Antibody Fv designs against a VapC family toxin

The target was a type II toxin-antitoxin system VapC family toxin from Oligoflexus.

Target sequence: MIVDTNVLSSVFNKNIERQAIARDFLSRLGIIKTSVIVLYEIEYGLVRSGSMKSLASFKILAQRSVRAYPVDEEIALLAANMRAEQEAIGQTLHIEDLLIGATAKALGVPVATANEKDFAPWQIEIVNPFKDVAGKAKK

Starting heavy (HC) and light (LC) variable domains, each numbered sequentially: VH: DVHLQESGPGLVKPSQSLSLTCYVTGYSITRRRYLTWIRQFPGNKLEWMGYILFDGDTYYNPSLKNRISITRDTSKNQFFLKLNSVTAEDTASYYCAASSARSYASFAYWGQGTTLTVSS VL: QIVLTQSPAIMSASPGEKVTLTCSASSTDELLLIYWYQQKPGSSPKLWIYSNSFLASGVPARFSGSGSGTSYSLTISSLEAEDGASYFCHQVFFGGETFGGGTKLEIK

Structure prediction before any mutation:
Amino acid sequence: MIVDTNVLSSVFNKNIERQAIARDFLSRLGIIKTSVIVLYEIEYGLVRSGSMKSLASFKILAQRSVRAYPVDEEIALLAANMRAEQEAIGQTLHIEDLLIGATAKALGVPVATANEKDFAPWQIEIVNPFKDVAGKAKK
Amino acid sequence: DVHLQESGPGLVKPSQSLSLTCYVTGYSITRRRYLTWIRQFPGNKLEWMGYILFDGDTYYNPSLKNRISITRDTSKNQFFLKLNSVTAEDTASYYCAASSARSYASFAYWGQGTTLTVSS
Amino acid sequence: QIVLTQSPAIMSASPGEKVTLTCSASSTDELLLIYWYQQKPGSSPKLWIYSNSFLASGVPARFSGSGSGTSYSLTISSLEAEDGASYFCHQVFFGGETFGGGTKLEIK
């Protein structure tokens, strides 16, 4: 399973309930498989926000428990084709989501994400840890 | 309602293998899917043994890694423990457990437990 | 591997008292989650508190969980006779789960 940025980054979410859901979900995956694009997005967000304790914790987590797949030629070409197909029907996906989705597609594995619509075009299994929890979301 | 039930031999000789089955009803083992084996020793100490994920990947307690195997049969909604080369130190009550929709990492549902004695 | 220490192994208290059971971790990670299980003699453990502070279904509101870093606790605001049991803490950390040794809570 490839873990999307919004799931992995939620281990530092200010909302305690969402933070606990993400930590609970990820703790049982053994090795957290993801894209190098996810590592880039999380590092950037933590550095930009000045969240130095969370950054230190993330670096330890990443070194110990995260396996990040590089963007190789197969993934790049899959993402390029999906982008073109989506634009042809008036849909625009962010390049980061395209590369993450292409990684999951190339490996033949599900994607774990809070934003299911961003990965629907890949026709892969989507796991949303925040939707599976029966706890009431405050609106 | 979710229900788990362990089944096993009760008595095993040293150096043999232990095989246990967990029968699961009211819960699809392919969905909420962190299915776990836990044991409790005489003196009440609990030990996590291992779990199987929804995709079939397994994770084991490092102390057991070379002796343990967890498998499942999704068509029967059952999962299994095999522990090789047992000794008297493996005498314990064995539980199967499952997570809930509210917490993936919790042991929200437990079987009744089955006692295994390793004795000559 | 994180070691969880629950001391004392046996604790006594009277109905109506506030009771705090402790669980100490040998090291800390900001991401650490503690789970609490209640076990009565002859029965399987039951999930009591999950993810540090959330009550499992059917757990009375007099129970609460708290903690951070290396120090975690289960608190009973006003002890009742049916609360007599063994309580185990459990940590879930990326491939390295452990249980505490438990505290047996006896009702006086």
């Amino acid at each position: 399973m490839i873990v999307d940025t919004n799931v992995l980054s939620s281990v530092f979410n200010k909302n305690i309930e969402r933070q606990a859901i993400a930590r609970d979900f990820l703790s049982r995956l053994g090795i957290i498989k993801t894209s190098v694009i996810v590592l880039y997005e999380i590092e950037y967000g933590l550095v930009r926000s000045g969240s130095m304790k969370s950054l230190a914790s993330f670096k330890i987590l990443a070194q110990r428990s995260v396996r990040a797949y590089p963007v190789d030629e197969e993934i790049a070409l899959l993402a390029a084709n999906m982008r073109a197909e989506q634009e042809a029907i008036g849909q625009t996906l962010h390049i980061e989501d395209l590369l993450i989705g292409a990684t999951a597609k190339a490996l033949g594995v599900p994607v774990a994400t809070a934003n299911e619509k961003d990965f629907a075009p890949w026709q892969i299994e989507i796991v949303n840890p925040f939707k599976d929890v029966a706890g009431k979301a405050k609106k | 309602d979710v229900h788990l039930q362990e089944s096993g031999p009760g008595l095993v000789k040293p150096s043999q293998s232990l095989s246990l089955t967990c029968y699961v009803t009211g819960y699809s083992i392919t969905r909420r899917r962190y299915l776990t084996w836990i044991r409790q020793f005489p003196g009440n100490k609990l030990e996590w043994m291992g779990y199987i994920l929804f995709d079939g990947d397994t994770y084991y307690n490092p102390s057991l890694k070379n002796r343990i195997s967890i498998t499942r049969d999704t068509s029967k909604n059952q999962f299994f423990l095999k522990l090789n080369s047992v000794t008297a130190e493996d005498t314990a009550s064995y539980y199967c457990a499952a997570s809930s929709a509210r917490s993936y990492a919790s042991f929200a549902y437990w079987g009744q437990g089955t006692t295994l004695t390793v004795s000559s | 591997q994180i070691v969880l220490t629950q001391s004392p192994a046996i604790m006594s208290a009277s109905p109506g008292e506030k009771v705090t059971l402790t669980c100490s971790a040998s090291s800390t990670d900001e991401l650490l989650l503690i789970y609490w299980y209640q076990q009565k003699p002859g029965s399987s453990p039951k999930l009591w508190i999950y993810s540090n502070s959330f009550l499992a279904s059917g757990v009375p509101a007099r129970f609460s969980g708290s903690g951070s870093g290396t120090s975690y606790s289960l608190t009973i605001s006003s002890l009742e006779a049916e609360d007599g049991a063994s309580y185990f803490c459990h940590q879930v950390f990326f491939g390295g789960e452990t249980f505490g040794g438990g505290t047996k809570l006896e009702i006086k």

All structures and binding effects described here were computed, and none was measured.

Trial 1. LC Phe93Leu was expected to enhance affinity and became the baseline. In CDR-L3, the phenylalanine had rested against target Arg64, whereas the leucine packed against target Ser27 in a shifted pose. LC Leu31 also reached target Leu26, and LC Phe94 reached target Gly30. The smaller side chain may have let the LC settle against the helix carrying Leu26 and Ser27, outweighing losses that included hydrogen bonds from HC Thr36 and Tyr59.

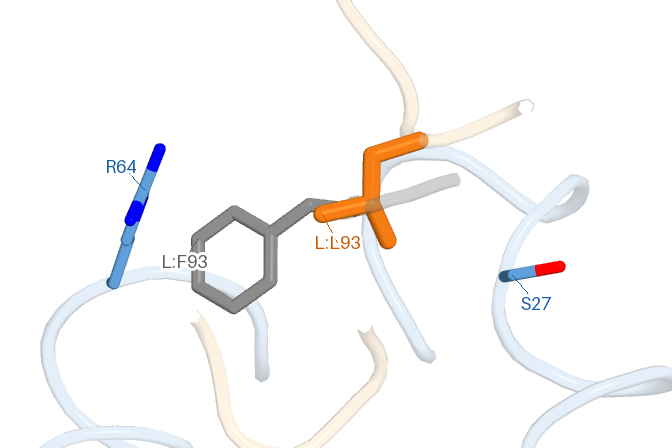
LC Phe93Leu with target Ser27 and Arg64, showing the old side chain in gray, the new one in orange and target residues in blue. Each close-up shows one of several predicted models, with close polar atoms joined by dashes; only those that persist from model to model count as bonds in the text.

Trial 2. HC Ala105Gly, HC Phe107Leu and LC Phe94Asn together had a negative predicted effect. HC Gly105 kept the backbone hydrogen bonds to target Asp24 and Arg28, and HC position 107 only grazed Arg28 with either side chain. LC Asn94 stayed against target Gly30 and added a backbone hydrogen bond to target Ser27. These contacts did not explain the decline, and no single change could be blamed.

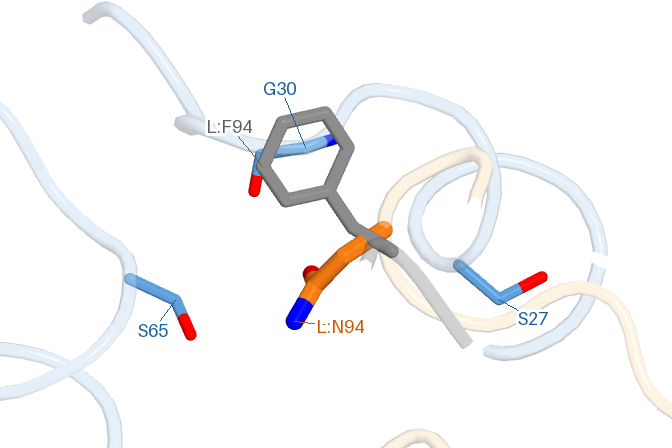
LC Phe94Asn with target Ser27, Gly30 and Ser65.

Trial 3. HC Ala105Gly alone was expected to reduce affinity, so the alanine stayed. This CDR-H3 residue still bonded to target Asp24 and Arg28 through its backbone, and HC Tyr104 gained a backbone bond to Arg28. Glycine can make a loop more flexible, but the contacts showed no clear cause for the loss.

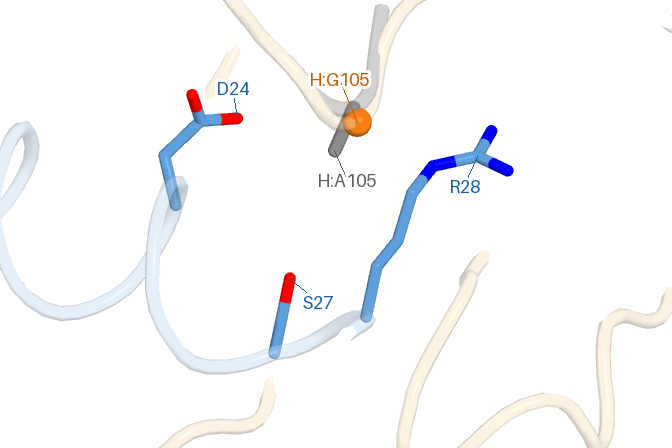
HC Ala105Gly with target Asp24, Ser27 and Arg28.

Trial 4. For LC Leu31Gly, the predicted effect was strongly negative. The CDR-L1 leucine had packed against target Val11, Arg23, Leu26 and Leu61, a largely hydrophobic patch. Glycine offered only a backbone hydrogen bond to Arg23. The pose shifted, LC Asp29 lost its salt bridge to target Arg64, and LC Glu30 lost contacts with target Phe12 and Arg23. Added HC packing did not compensate, suggesting that the leucine anchored its loop.

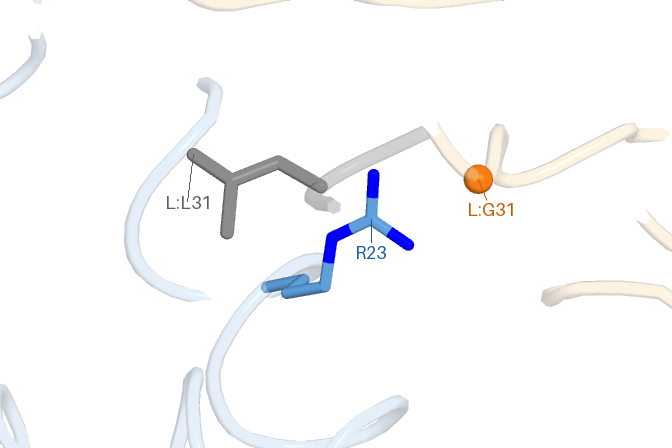
LC Leu31Gly with target Arg23, the old binder overlaid on the new pose.

Trial 5. LC Leu93His was expected to reduce affinity. The histidine scarcely reached target Ser27, where the leucine had packed. As the pose moved, LC Phe94 traded target Gly30 for Leu61 and Ser65, while the LC Leu31 contact with target Leu26 and the LC Asp29 salt bridge disappeared. Both rings tried here fared worse than leucine, so a compact aliphatic shape probably fitted better.

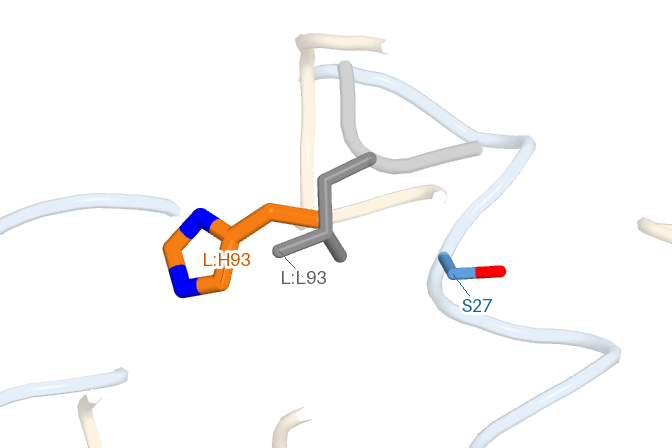
LC Leu93His with target Ser27.

Trial 6. Combining HC Arg31Leu, HC Ala105Gly and LC Tyr35Phe was expected to reduce affinity sharply. HC position 31 went from no stable contact to brushing target Val133, and Gly105 kept its backbone bonds. LC Phe35 lacked the hydroxyl that had bonded to target Asp24. The pose shifted, and LC Glu30 left target Phe12. Depriving a carboxylate of its partner was a plausible cost, but that change was not isolated, and the glycine was already unfavorable on this baseline.

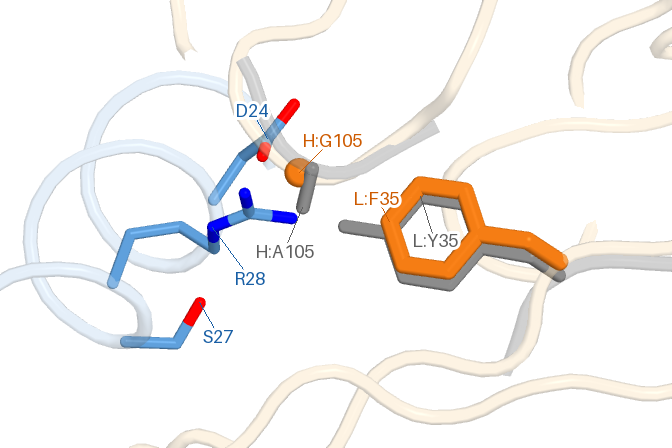
HC Ala105Gly and LC Tyr35Phe with target Asp24, Ser27 and Arg28.

Trial 7. LC Glu30Ile left predicted affinity about the same, and the baseline stood. The glutamate had packed against target Phe12 and Ser57 and formed a salt bridge with Arg23. Isoleucine kept the backbone bond to Arg23 and packed against target Val11, Phe12 and Leu61, while LC Leu31 lost Val11. Hydrophobic packing apparently offset the missing charge pair.

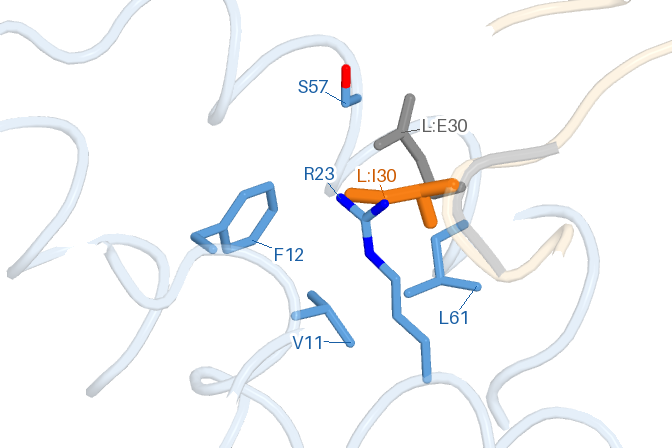
LC Glu30Ile with target Val11, Phe12, Arg23, Ser57 and Leu61.

Trial 8. The predicted effect of LC Phe54Asn was negative. The CDR-L2 ring had covered target Ile16, Glu17 and Ala20, but the short, polar asparagine made no lasting contact. The LC Asp29 salt bridge and LC Leu93 packing were also lost. CDR-H2 gained contacts, including a salt bridge from HC Asp57 to target Lys33, but these evidently did not replace the broad nonpolar surface.

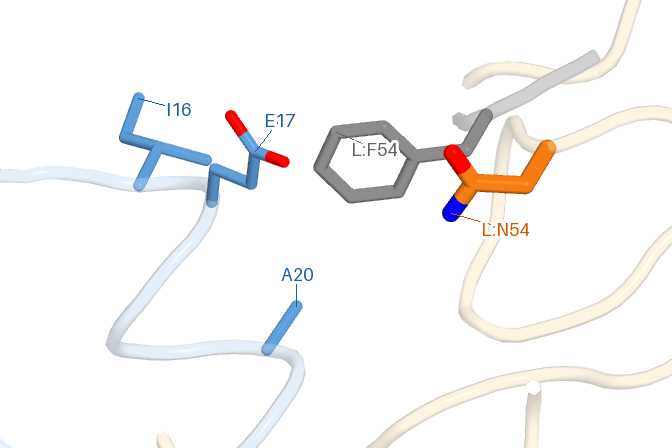
LC Phe54Asn with target Ile16, Glu17 and Ala20.

Trial 9. HC Tyr34Trp was expected to reduce affinity. The CDR-H1 tyrosine had packed against target Arg28, and tryptophan extended this to target Phe25 and Leu29. HC Tyr104 also reached target Pro129. The wider contact did not account for the result, though the larger ring may have fitted awkwardly or the tyrosine hydroxyl may have mattered.

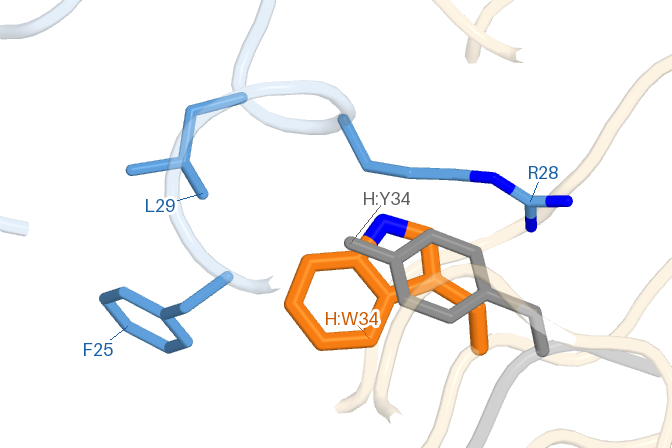
HC Tyr34Trp with target Phe25, Arg28 and Leu29.

Trial 10. LC Glu30Ile, Phe94Asn and Gly96His together had a positive predicted effect, and all three entered the baseline. LC Ile30 again exchanged a salt bridge for packing against target Val11, Phe12 and Leu61. LC Asn94 gave up packing on target Gly30 and formed hydrogen bonds to target Ser65 and the Ser27 backbone. LC position 96 made no stable contact before or after. In the shifted pose, LC Leu32 and Gly95 added backbone bonds to target Arg23 and Ser27 respectively, while LC Leu93 loosened from Ser27. Ile30 had been neutral alone and Asn94 had belonged to an unfavorable combination, so the gain could be credited only to the set.

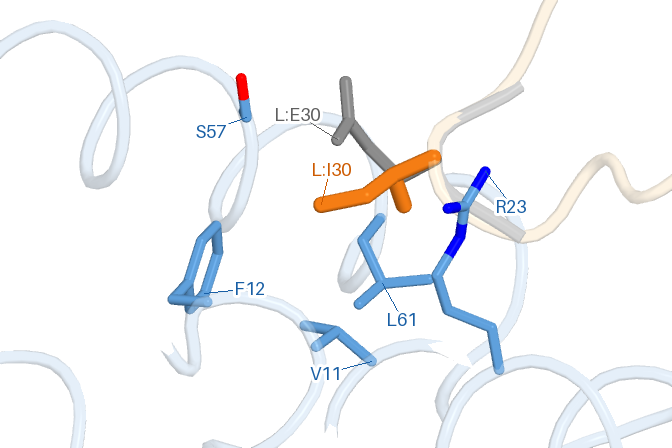
LC Glu30Ile with target Val11, Phe12, Arg23, Ser57 and Leu61.

Trial 11. LC Leu32Glu was expected to reduce affinity greatly. The leucine had bonded to target Arg23 through its backbone, and the glutamate held no contact. The LC Asp29 salt bridge and the packing of LC Val92 against target Arg28 also vanished. Since glutamate has the same backbone groups, its charged side chain probably disturbed the shape or placement of CDR-L1.

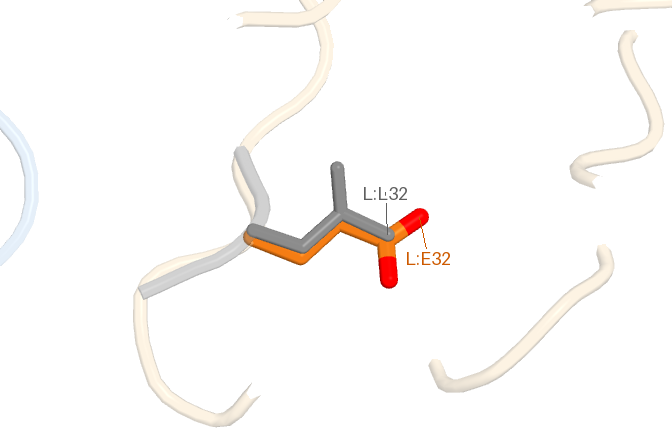
Close-up of LC Leu32Glu, with no target residue near enough to draw.

Trial 12. With HC Ala105Met, the predicted effect was roughly neutral, and the change was not kept. Methionine lost the backbone bonds to target Asp24 and Arg28. However, HC Arg102 formed a salt bridge with target Asp132, and HC Tyr104 packed against and bonded to target Glu17. CDR-H3 seemed to have found a comparable alternative arrangement.

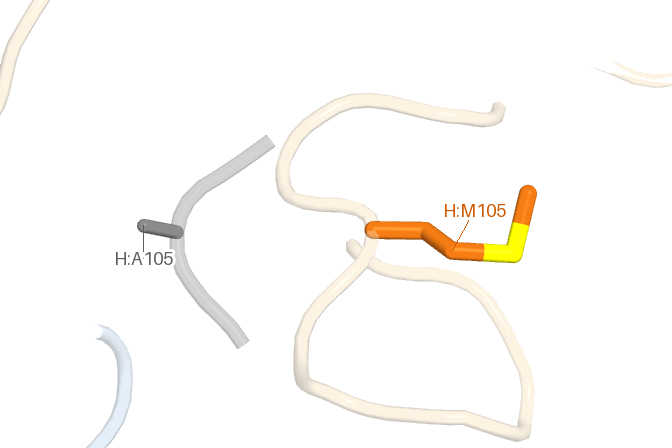
HC Ala105Met, the old binder overlaid on the new pose, with no target residue near enough to draw.

Trial 13. HC Tyr34Arg, LC Leu31Arg and LC Leu93Gln together had a strongly negative predicted effect. The binder took a different pose, in which HC Arg34 had no stable contact in place of the tyrosine's packing on target Arg28. LC position 31 left target Arg23, Leu26, Ser27 and Leu61 for a salt bridge with target Glu85 and backbone bonds to target Lys105 and Gln123. LC position 93 moved from the edge of Ser27 to Lys105. Placing arginines against an arginine-rich helix may have disfavored the original site, though the individual effects were not separable.

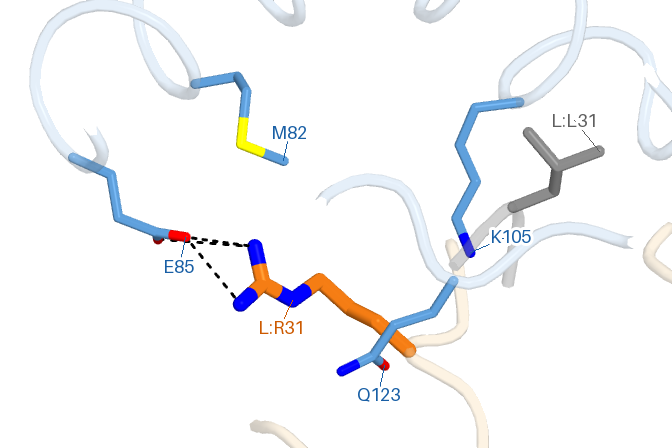
LC Leu31Arg with target Met82, Glu85, Lys105 and Gln123, the old binder overlaid on the new pose.

Trial 14. HC Ala105Gly, repeated on the current baseline, made little difference to expected affinity and was not adopted. The backbone bonds to target Asp24 and Arg28 persisted, while HC Arg32 gained target Val127 and HC Arg33 lost target Val133. The penalty in trial 3 therefore seemed to depend on the surrounding design.

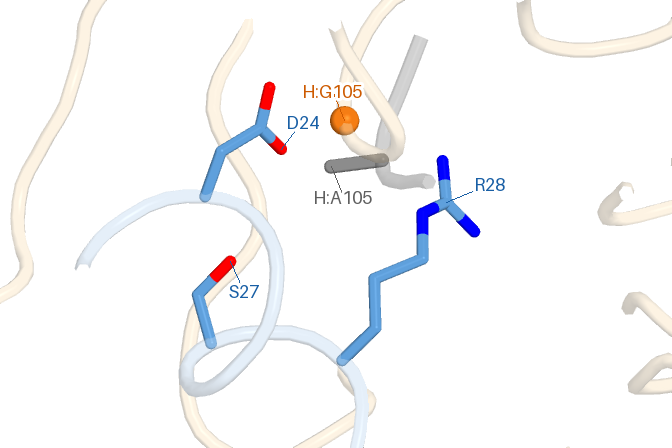
HC Ala105Gly with target Asp24, Ser27 and Arg28.

Trial 15. HC Ser103Tyr was expected to leave affinity essentially unchanged, so the baseline remained. The CDR-H3 serine had been only marginally in contact with target Asp24, and tyrosine found no stable partner. HC Arg32 gained a bond to the target Asn128 backbone as HC Arg33 lost Val133. The extra bulk apparently had nothing to engage.

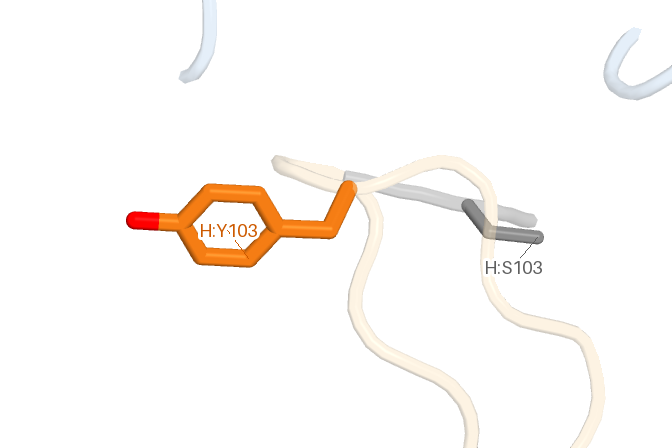
HC Ser103Tyr, the old binder overlaid on the new pose, with no target residue near enough to draw.

Trial 16. HC Ser99Pro was expected to enhance affinity and was carried forward. Neither residue, at the base of CDR-H3, made a stable target contact. HC Leu53 gained packing against target Arg28 and Leu29, and HC Arg32 bonded to the target Ile126 backbone. LC Asn94 and Gly95 lost their backbone bonds to target Ser27, and HC Arg33 lost Val133. The benefit was presumably indirect, perhaps because proline restricted the loop and altered how the HC sat.

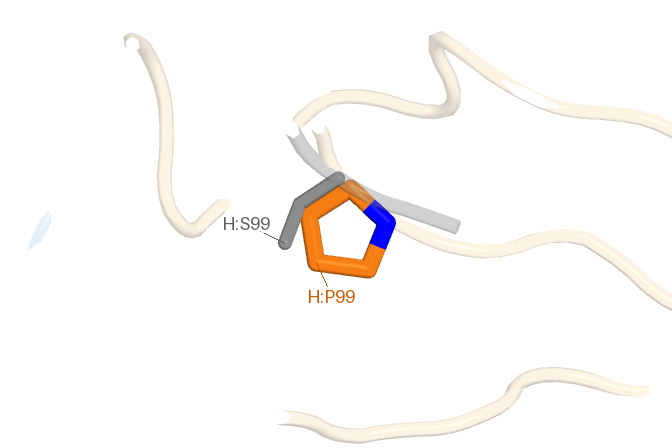
Close-up of HC Ser99Pro, with no target residue near enough to draw.

The best design overall came from trial 16 and carried HC Ser99Pro with LC Glu30Ile, Phe93Leu, Phe94Asn and Gly96His. Its interface was modelled confidently, and its predicted affinity was far above that of the start.

Final sequences: VH: DVHLQESGPGLVKPSQSLSLTCYVTGYSITRRRYLTWIRQFPGNKLEWMGYILFDGDTYYNPSLKNRISITRDTSKNQFFLKLNSVTAEDTASYYCAAPSARSYASFAYWGQGTTLTVSS VL: QIVLTQSPAIMSASPGEKVTLTCSASSTDILLLIYWYQQKPGSSPKLWIYSNSFLASGVPARFSGSGSGTSYSLTISSLEAEDGASYFCHQVLNGHETFGGGTKLEIK

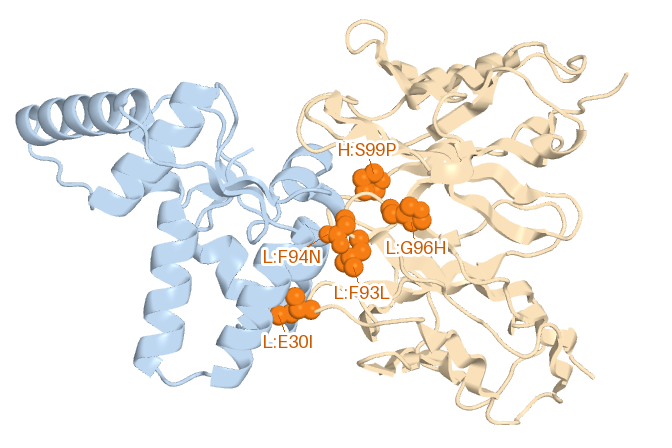
The whole final complex, with the target in pale blue, the binder in pale orange and side chains differing from the start as orange spheres.

The predictions favored a binder centered on the target helix from Arg23 to Arg28. In the final model, target Arg28 was held by the rings and hydrogen bonds of HC Tyr34 and Tyr51, the CDR-H3 backbone and a salt bridge from LC Glu97. Target Asp24 took hydrogen bonds from LC Tyr35, HC Ser103 and the backbone of HC Tyr104 and Ala105. Several of these residues were never varied alone, so their importance was inferred from the structure.

The target patch of Val11, Phe12, Leu26 and Leu61 suited aliphatic side chains, with the clearest evidence for LC Leu31 and weaker evidence for LC Ile30. The predictions also favored a broad nonpolar group at LC 54 over target Glu17 and Ala20, leucine at LC 32 and 93, and proline at HC 99. Nearby, LC Asp29 paired with target Arg64, a bridge lost in several unfavorable designs, and LC Asn94 bonded to target Ser65.

The predictions argued against removing the LC 31 side chain, putting an acid at LC 32 or a ring at LC 93, shrinking LC 54 to a polar residue, and enlarging HC 34 to tryptophan. Combinations that removed the LC Tyr35 hydroxyl or introduced arginines facing the central helix also fared badly. Extra bulk at HC 103 or 105 brought no predicted gain.